# Designing a minibinder for a Pseudonocardia deazaflavin-dependent oxidoreductase

The target is a deazaflavin-dependent oxidoreductase (nitroreductase family) from Pseudonocardia.

Target sequence: MAARKTGTPPRWLKPMNRVLMGVQRLGLGMKELPVLTVPGRRSGEPRYTPVSVLHLDGQRYLLVGYPGADWGRNARAAGRGTLSVGRTAEPVRLIELDAQAALPVLREWPVAFEQGAGMMRDAGVVEAVTPEAFEKIAGVCPVFRIEADPGPAGTDR

Starting binder sequence: MKETLREKFMRAFRELAANVPRLAELRKSDSPEAKAEAARVRAEIFRLLVFIAVFDMPDDDDD

The two are predicted to dock like this:
């Protein structure tokens, strides 16, 4: 039986991964950039995406700033990934919030990440860089809570 | 002329690819001018990375 092809990753994926790894090696000289790694939902190839991590009330969150963004679809399908900050790599679970649970995260997002929120406004995803405008994308732009991955499932009894 | 989202993404990728080695080169110098330029390039790298994270293109091969 011939080997089964699981999918062909886009041609730009490998050059992008090399660039992102270069960014991580430089350390950027400020806080290290968080990078989320999840498998492509069909190809299985690791996808590296820079992310903003919101810290709110002792929890960590991600916002998919464009509803069709590929990393959001991959994160939803995988439900887990690796969060890399500087030299550390943390296995994580990605728990998608419902619209109601997402509201506090969405309200804080434009306050914490003004530049990225401005890009979302410029692209028409939100009307303004304000908490009120961001509430309107609840249930439209996925929001994930990041949790430490507790290890192999199903053996803890 | 209207640039598509895909064209904006590919441009951001190319700019990022150019700015990363530029930052590495600037960091070899101790001059105040190189340090100031490195700070500007670092800020631009962050802007480009935020853009890429927000507007990650659909992966046709994953459909």
């Amino acid at each position: 039986m011939a080997a089964r092809k699981t999918g062909t990753p886009p041609r730009w994926l490998k050059p992008m991964n090399r660039v992102l790894m270069g960014v991580q090696r430089l350390g950027l000289g400020m806080k290290e950039l968080p990078v989320l790694t999840v498998p492509g939902r069909r190809s299985g190839e690791p996808r590296y995406t820079p992310v903003s991590v919101l810290h709110l009330d002792g929890q960590r969150y991600l916002l998919v700033g464009y509803p069709g963004a590929d990393w959001g679809r991959n994160a939803r399908a995988a439900g887990r990934g690796t969060l890399s900050v500087g030299r550390t790599a943390e296995p994580v679970r990605l728990i998608e919030l419902d619209a109601q649970a997402a509201l506090p995260v969405l309200r804080e997002w434009p306050v914490a990440f003004e530049q990225g929120a401005g890009m979302m406004r410029d692209a028409g995803v939100v009307e303004a860089v304000t908490p009120e405008a961001f509430e309107k994308i609840a249930g439209v732009c996925p929001v994930f809570r990041i949790e430490a991955d507790p290890g192999p499932a199903g053996t803890d009894r | 002329m209207k640039e598509t989202l895909r064209e904006k993404f590919m441009r951001a990728f190319r700019e990022l690819a150019a700015n990363v080695p530029r930052l590495a080169e600037l960091r070899k110098s101790d001059s105040p001018e190189a340090k100031a330029e490195a700070a500007r390039v670092r800020a631009e790298i962050f802007r480009l990375l935020v853009f890429i994270a927000v507007f990650d293109m659909p992966d046709d091969d994953d459909d």

All structures and binding outcomes here are computed predictions, and none has been tested by experiment.

## Pro58→Asn + Asp62→Gln

For the Pro58→Asn + Asp62→Gln variant, predicted affinity holds roughly steady. Both positions lie in the binder's C-terminal tail and originally only graze the target. Asn58 now rests on target Trp12, Gln62 rests on Ala3, and they make backbone hydrogen bonds to target Arg47 and Arg42, respectively. Some helical packing on target Leu26 and Met16 disappears, perhaps cancelling the gain. The starting design remains the incumbent.

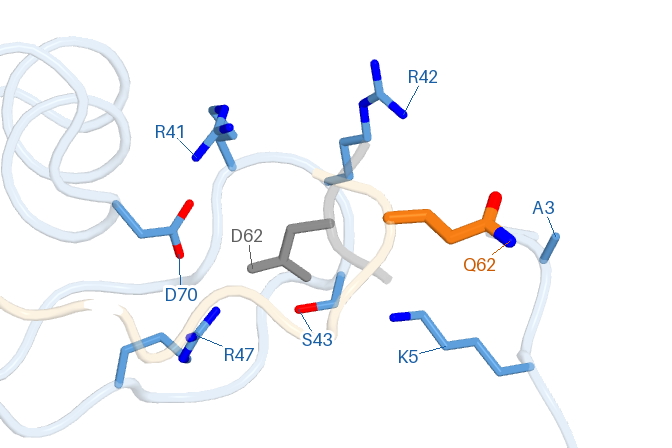
Asp62→Gln near target Ala3, Arg42 and Arg47, with the old side chain gray, the new one orange and target residues blue. Each close-up shows one of several predicted models, with close polar atoms joined by dashes; the text follows the consensus of the predictions, so the two can differ.

## Met10→Arg + Val20→Glu

If we introduce Met10→Arg + Val20→Glu, we see looser predicted binding. In the binder's first helix, Met10 brushes target Trp12, while Val20 skirts Val19, Gly22, Val23 and Leu26. The variant has no reliable pose to inspect, but charges may be unwelcome beside so greasy a surface.

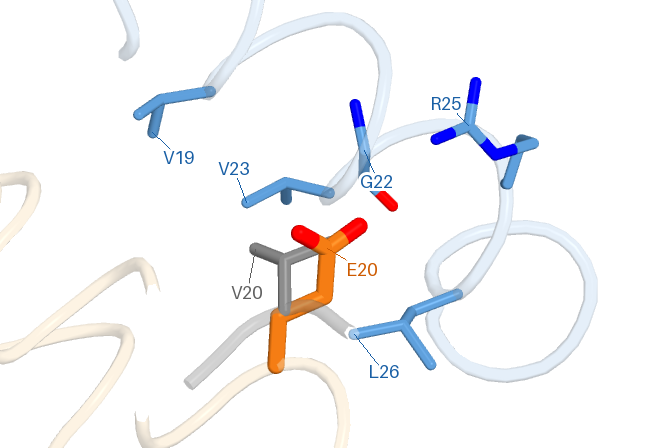
Val20→Glu beside target Val19, Val23 and Leu26.

## Leu5→Ile + Phe51→Glu

Compared with the incumbent, the binder carrying Leu5→Ile + Phe51→Glu shows a predicted loss of affinity. Leu5, in the first helix, lies against target Tyr66, and Phe51, in the second, against target Met119. The variant cannot be placed with confidence. Trading an aromatic ring for a carboxylate beside methionine is the likelier culprit, though the branched isoleucine may contribute.

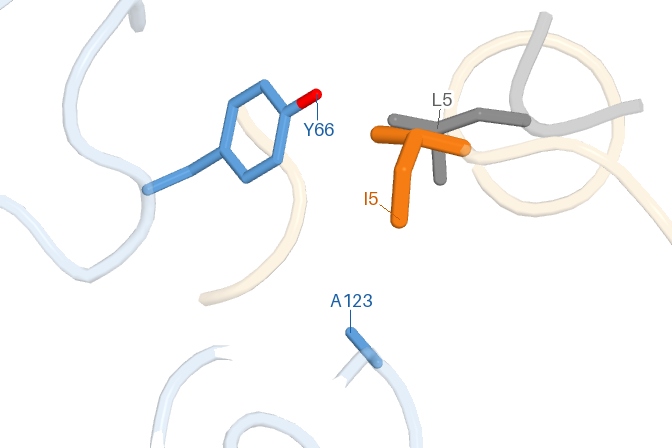
Leu5→Ile near target Tyr66 and Ala123.

## Leu5→Pro + Phe13→Tyr + Leu48→Ile + Val54→Asn

With Leu5→Pro + Phe13→Tyr + Leu48→Ile + Val54→Asn, modelled binding drops, and no dependable pose emerges. Binder Leu48 has no steady contact, but the others do: Leu5 with target Tyr66, Phe13 with Pro15, Met16 and Val19, and Val54 with Gly65 and the Tyr66 backbone. Proline could disturb the first helix, and asparagine brings polarity to a packed position, but the effects cannot be separated.

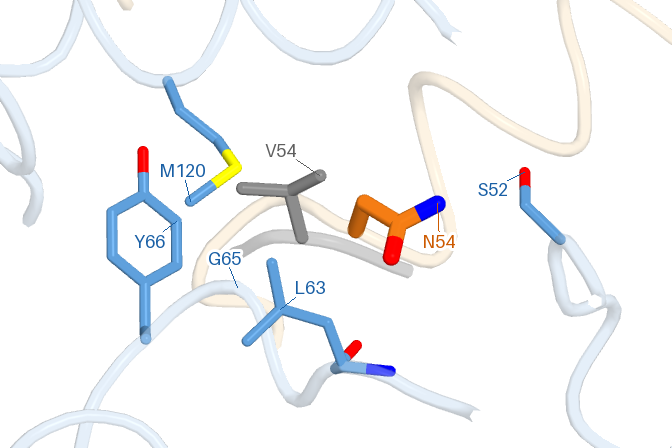
Val54→Asn near target Gly65, Tyr66 and Met120.

## Arg47→Gln + Asp61→Asn

For the Arg47→Gln + Asp61→Asn variant, predicted affinity declines. Arg47, in the binder's second helix, leans on target Gln115, while Asp61 in the tail hardly reaches Thr8 and Pro9. Both mutations remove a charge, and the first also shortens a packing side chain. The pose becomes uncertain, so the cause stays open.

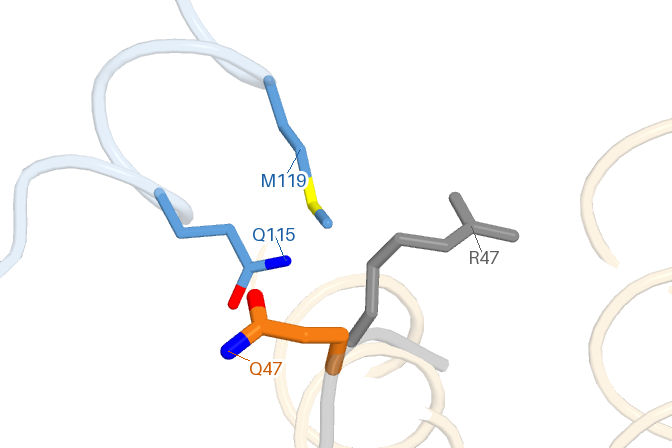
Arg47→Gln near target Gln115 and Met119, with the variant laid onto the earlier pose.

## Phe13→His + Val54→Ile

Introducing Phe13→His + Val54→Ile gives tighter predicted binding. At the end of the binder's second helix, Val54 packs only on target Gly65, whereas Ile54 also reaches Gly116, Met119 and Met120, although the backbone hydrogen bond to Tyr66 is lost. The extra carbon plausibly fills a hydrophobic recess. Binder His13 keeps target Met16 and exchanges Pro15 and Val19 for Trp12, so it may share the credit. This variant becomes the incumbent.

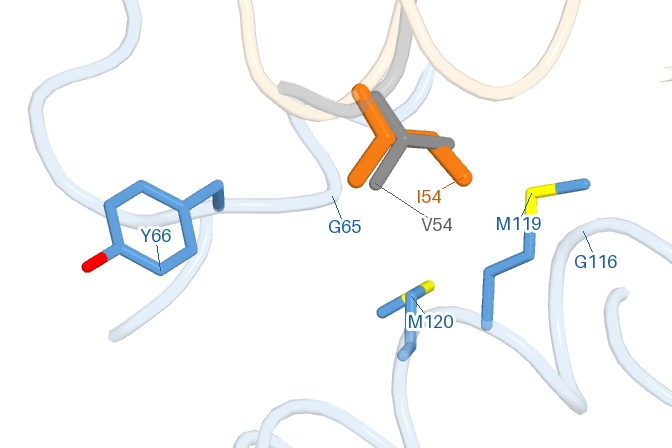
Val54→Ile among target Gly65, Gly116, Met119 and Met120.

## Leu5→Asp + Arg27→Glu + Val50→Lys + Asp61→Ser

Against the incumbent, Leu5→Asp + Arg27→Glu + Val50→Lys + Asp61→Ser shows a large predicted loss of affinity, with no trustworthy pose. Binder Leu5, Arg27 and Val50 pack on target Tyr66, Leu28 and Met119, respectively, while Asp61 is peripheral. Charging two hydrophobic contact residues probably carries a heavy desolvation cost, and the charge reversal at binder position 27 may add to the damage.

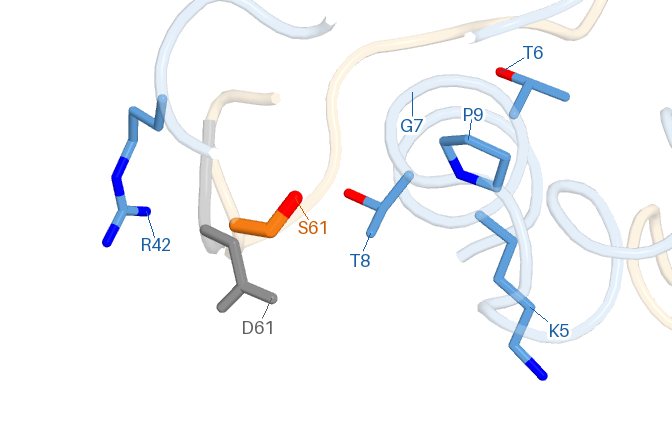
Asp61→Ser near target Lys5 and Arg42.

## Leu16→Phe + Arg47→Glu + Asp62→Leu + Asp63→Ala

Trying Leu16→Phe + Arg47→Glu + Asp62→Leu + Asp63→Ala, we find that modelled binding falls. Binder Phe16 adds target Val23 to its contact with Val19, but Glu47 largely lets go of Gln115 and Met119. In the tail, Leu62 gives up the salt bridge to target Arg47, and Ala63 those to Arg41 and Arg73. These losses seem to outweigh the extra packing.

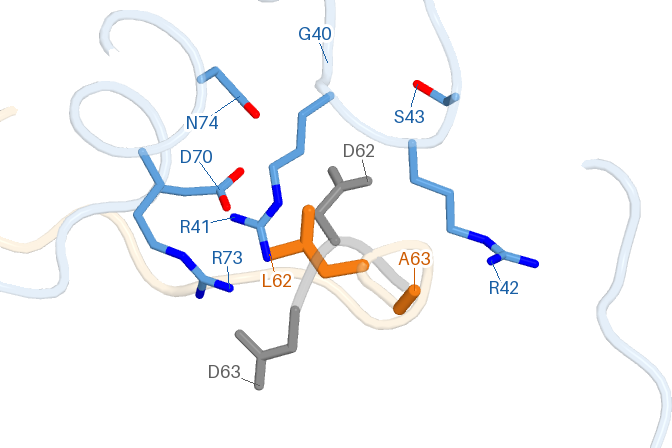
Asp62→Leu + Asp63→Ala near target Arg41, Arg42 and Arg73.

## Asp56→Phe + Asp59→Met

For the Asp56→Phe + Asp59→Met variant, predicted affinity declines sharply, and the binder has no well-defined placement. Just past the binder's second helix, Asp56 hydrogen-bonds to the backbones of target Asp70 and Trp71, while Asp59 rests on Pro10. Removing the charge next to target Asp70 might look attractive, but phenylalanine cannot accept a side-chain hydrogen bond as aspartate does. That may explain the loss, although Met59 is not cleared.

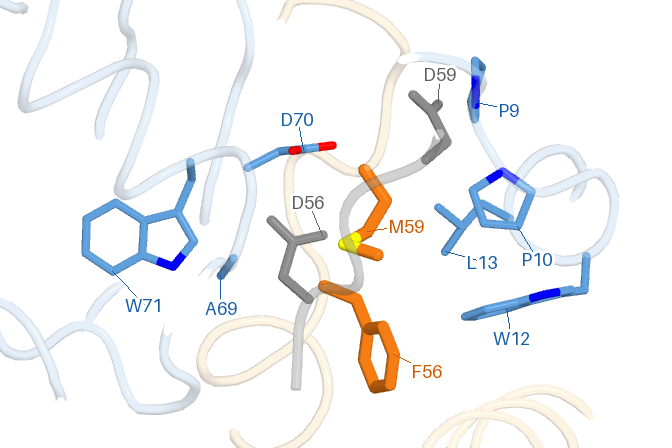
Asp56→Phe + Asp59→Met near target Pro10, Asp70 and Trp71.

## Leu16→Ile + Ala24→Gln + Arg27→Glu + Asp61→Ser

If we introduce Leu16→Ile + Ala24→Gln + Arg27→Glu + Asp61→Ser, predicted binding loosens. Binder Ile16 keeps target Val19, Gln24 only grazes Leu26, Glu27 slips off Leu28, and Ser61 has no steady partner. The pose shifts, and binder Arg42 loses target Gly29 and Met30. Weaker packing along this target loop is a reasonable explanation, without singling out one mutation.

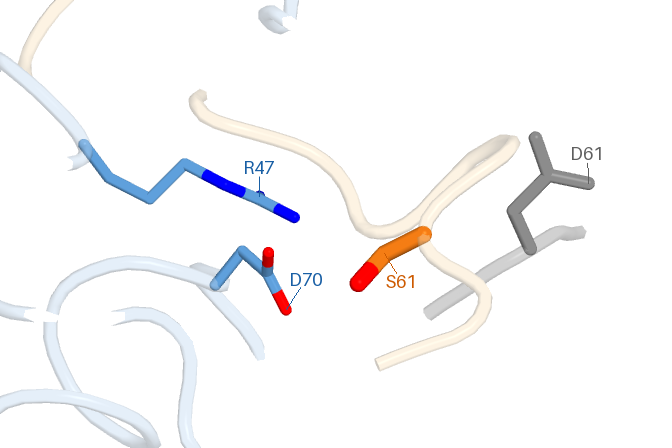
Asp61→Ser near target Arg47 and Asp70, with the old binder laid onto the new pose.

## Phe46→Met + Ala53→Gly

Relative to the incumbent, the binder carrying Phe46→Met + Ala53→Gly gains predicted affinity. Both sites are in its second helix. Phe46 packs on target Met30, while the flexible Met46 reaches both Met30 and Leu33. Gly53 gives up alanine's contact with target Pro50 but keeps the backbone hydrogen bond to Trp71. Methionine may fit the hydrophobic patch better, or glycine may let the helix settle. Both mutations are carried forward.

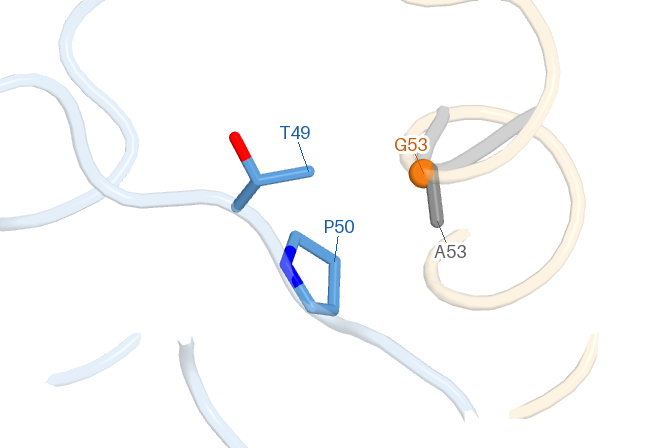
Ala53→Gly beside target Thr49 and Pro50.

## Ile54→Gln + Asp63→Glu

With Ile54→Gln + Asp63→Glu, modelled binding drops steeply. Binder Gln54 hydrogen-bonds to the backbone of target Gly116 but abandons Gly65, Met119 and Met120, apparently a poor exchange in a hydrophobic recess. Binder Glu63 also loses the aspartate's contacts with target Gly40, Arg41 and Arg42, so the tail may bear part of the cost.

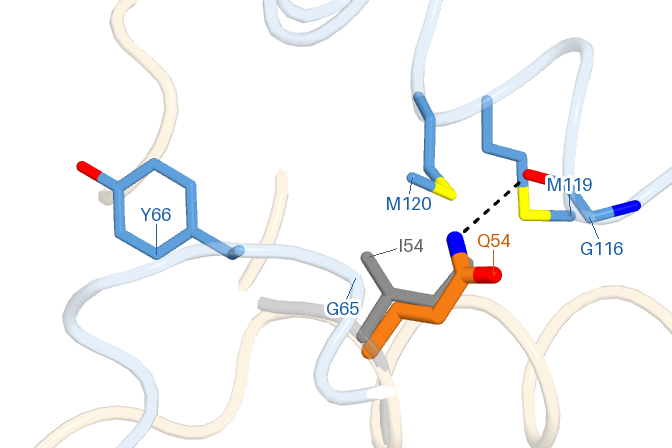
Ile54→Gln among target Gly116, Met119 and Met120.

## Arg27→Gln + Asp61→Glu

For the Arg27→Gln + Asp61→Glu variant, predicted affinity is essentially unchanged. Binder Gln27 loses arginine's hydrogen bond to the backbone of target Leu26, and Glu61 trades a salt bridge with target Arg11 for packing on Lys5. Neither original interaction appears essential, and the incumbent stays.

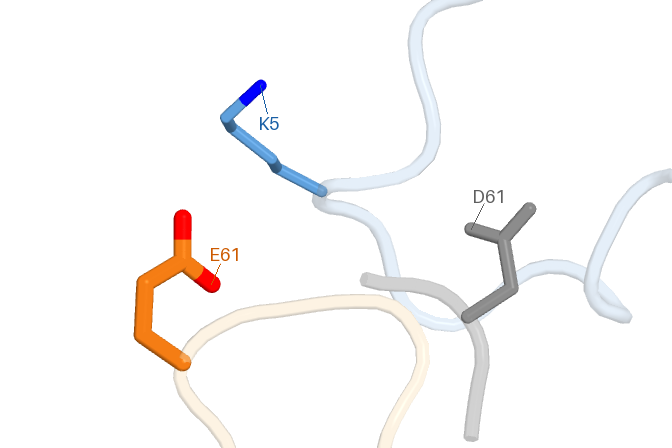
Asp61→Glu near target Lys5, with the old binder laid onto the new pose.

## Ile54→Val + Asp62→Pro

Introducing Ile54→Val + Asp62→Pro gives looser predicted binding. Binder Val54 retreats to target Gly65 alone, releasing Gly116, Met119 and Met120, while Pro62 loses the salt bridge to target Arg47. The tail mutation clouds the comparison, but the result fits the idea that isoleucine's extra reach matters.

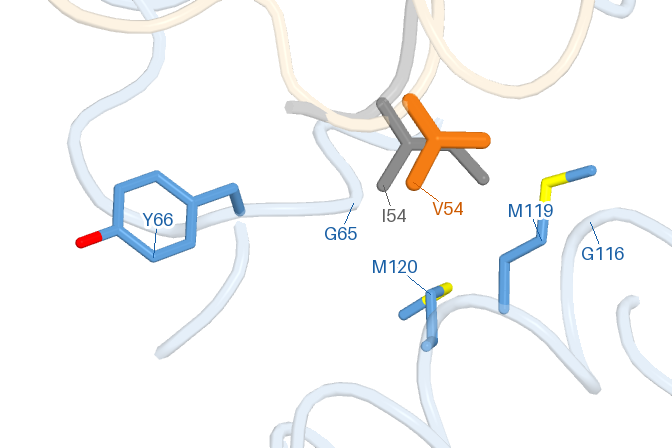
Ile54→Val near target Gly65, Met119 and Met120.

## Met1→Gly + Met10→Glu + Val50→Ile + Asp62→Glu

In comparison to the incumbent, Met1→Gly + Met10→Glu + Val50→Ile + Asp62→Glu shows a predicted gain in affinity. Binder positions 1 and 10 have no steady contact before or after, and Glu62 loses the salt bridge to target Arg47. In the second helix, Ile50 keeps valine's contact with target Met119 and adds Gln115. That packing is the most visible explanation, though it is not tested alone. All four mutations enter the incumbent.

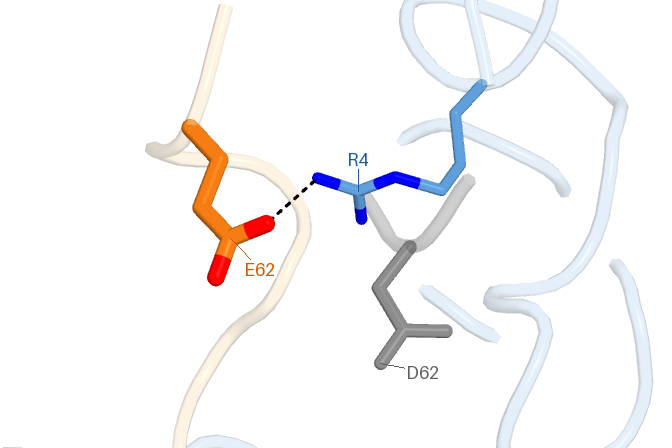
Asp62→Glu near target Arg4, with the old binder laid onto the new pose.

## Arg27→Met + Met57→Leu

Trying Arg27→Met + Met57→Leu, we find that modelled binding holds about steady. Binder Met27 loses the hydrogen bond to target Leu26 and most of the packing on Leu28. In the tail, Met57 only brushes target Asp70, whereas Leu57 settles on Tyr66. The changes may offset each other, and the incumbent is retained.

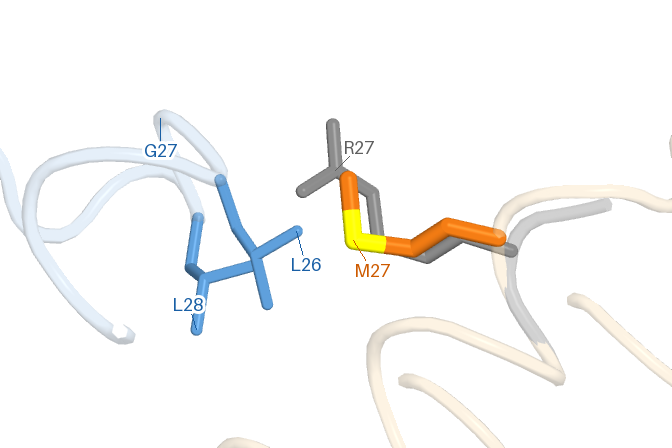
Arg27→Met beside target Leu26, Gly27 and Leu28.

## The best design and what the target wants

The best design combines Met1→Gly + Met10→Glu + Phe13→His + Phe46→Met + Val50→Ile + Ala53→Gly + Ile54→Val's reverse, Val54→Ile, with Asp62→Glu. It is predicted to bind far better than the start, with a confidently modelled interface.

Final sequence: GKETLREKFERAHRELAANVPRLAELRKSDSPEAKAEAARVRAEIMRLLIFIGIFDMPDDDED

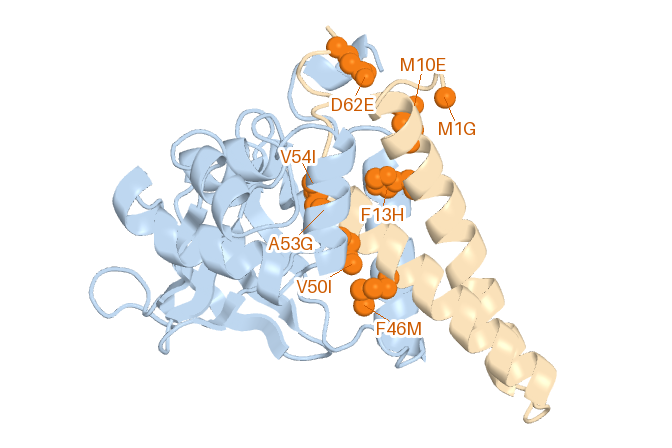
The final complex, with the target pale blue, the binder pale orange and side chains that differ from the start as orange spheres.

The predictions favor a largely hydrophobic second helix, although every mutation was judged in combination. The best-supported preference is isoleucine at binder position 54, reaching target Gly65, Gly116, Met119 and Met120; valine reaches less, and variants with asparagine or glutamine fare worse. Binder Ile50, Phe51 and Phe55 surround target Met119, while Met46, Leu49 and Ile52 cover Met30, Leu33 and Pro50. Glycine suits binder position 53, where the backbone bonds to target Trp71, and Asp56 is worth keeping for its hydrogen bonds to Asp70 and Trp71.

On the first helix, the predictions favor keeping Leu5 against target Tyr66, His13 against Trp12 and Met16, and nonpolar residues at binder positions 16, 20 and 23 along the target's Val19 to Leu28 stretch. Binder position 27 tolerates glutamine or methionine, but both variants with glutamate lose ground, as do both that replace binder Arg47.

The tail's far end seems to do best staying polar or acidic, though its individual salt bridges come and go and are not worth chasing. Above all, the predictions argue against charges at binder positions 5, 20, 50 and 51, and against giving up hydrophobic packing at position 54 for a hydrogen bond.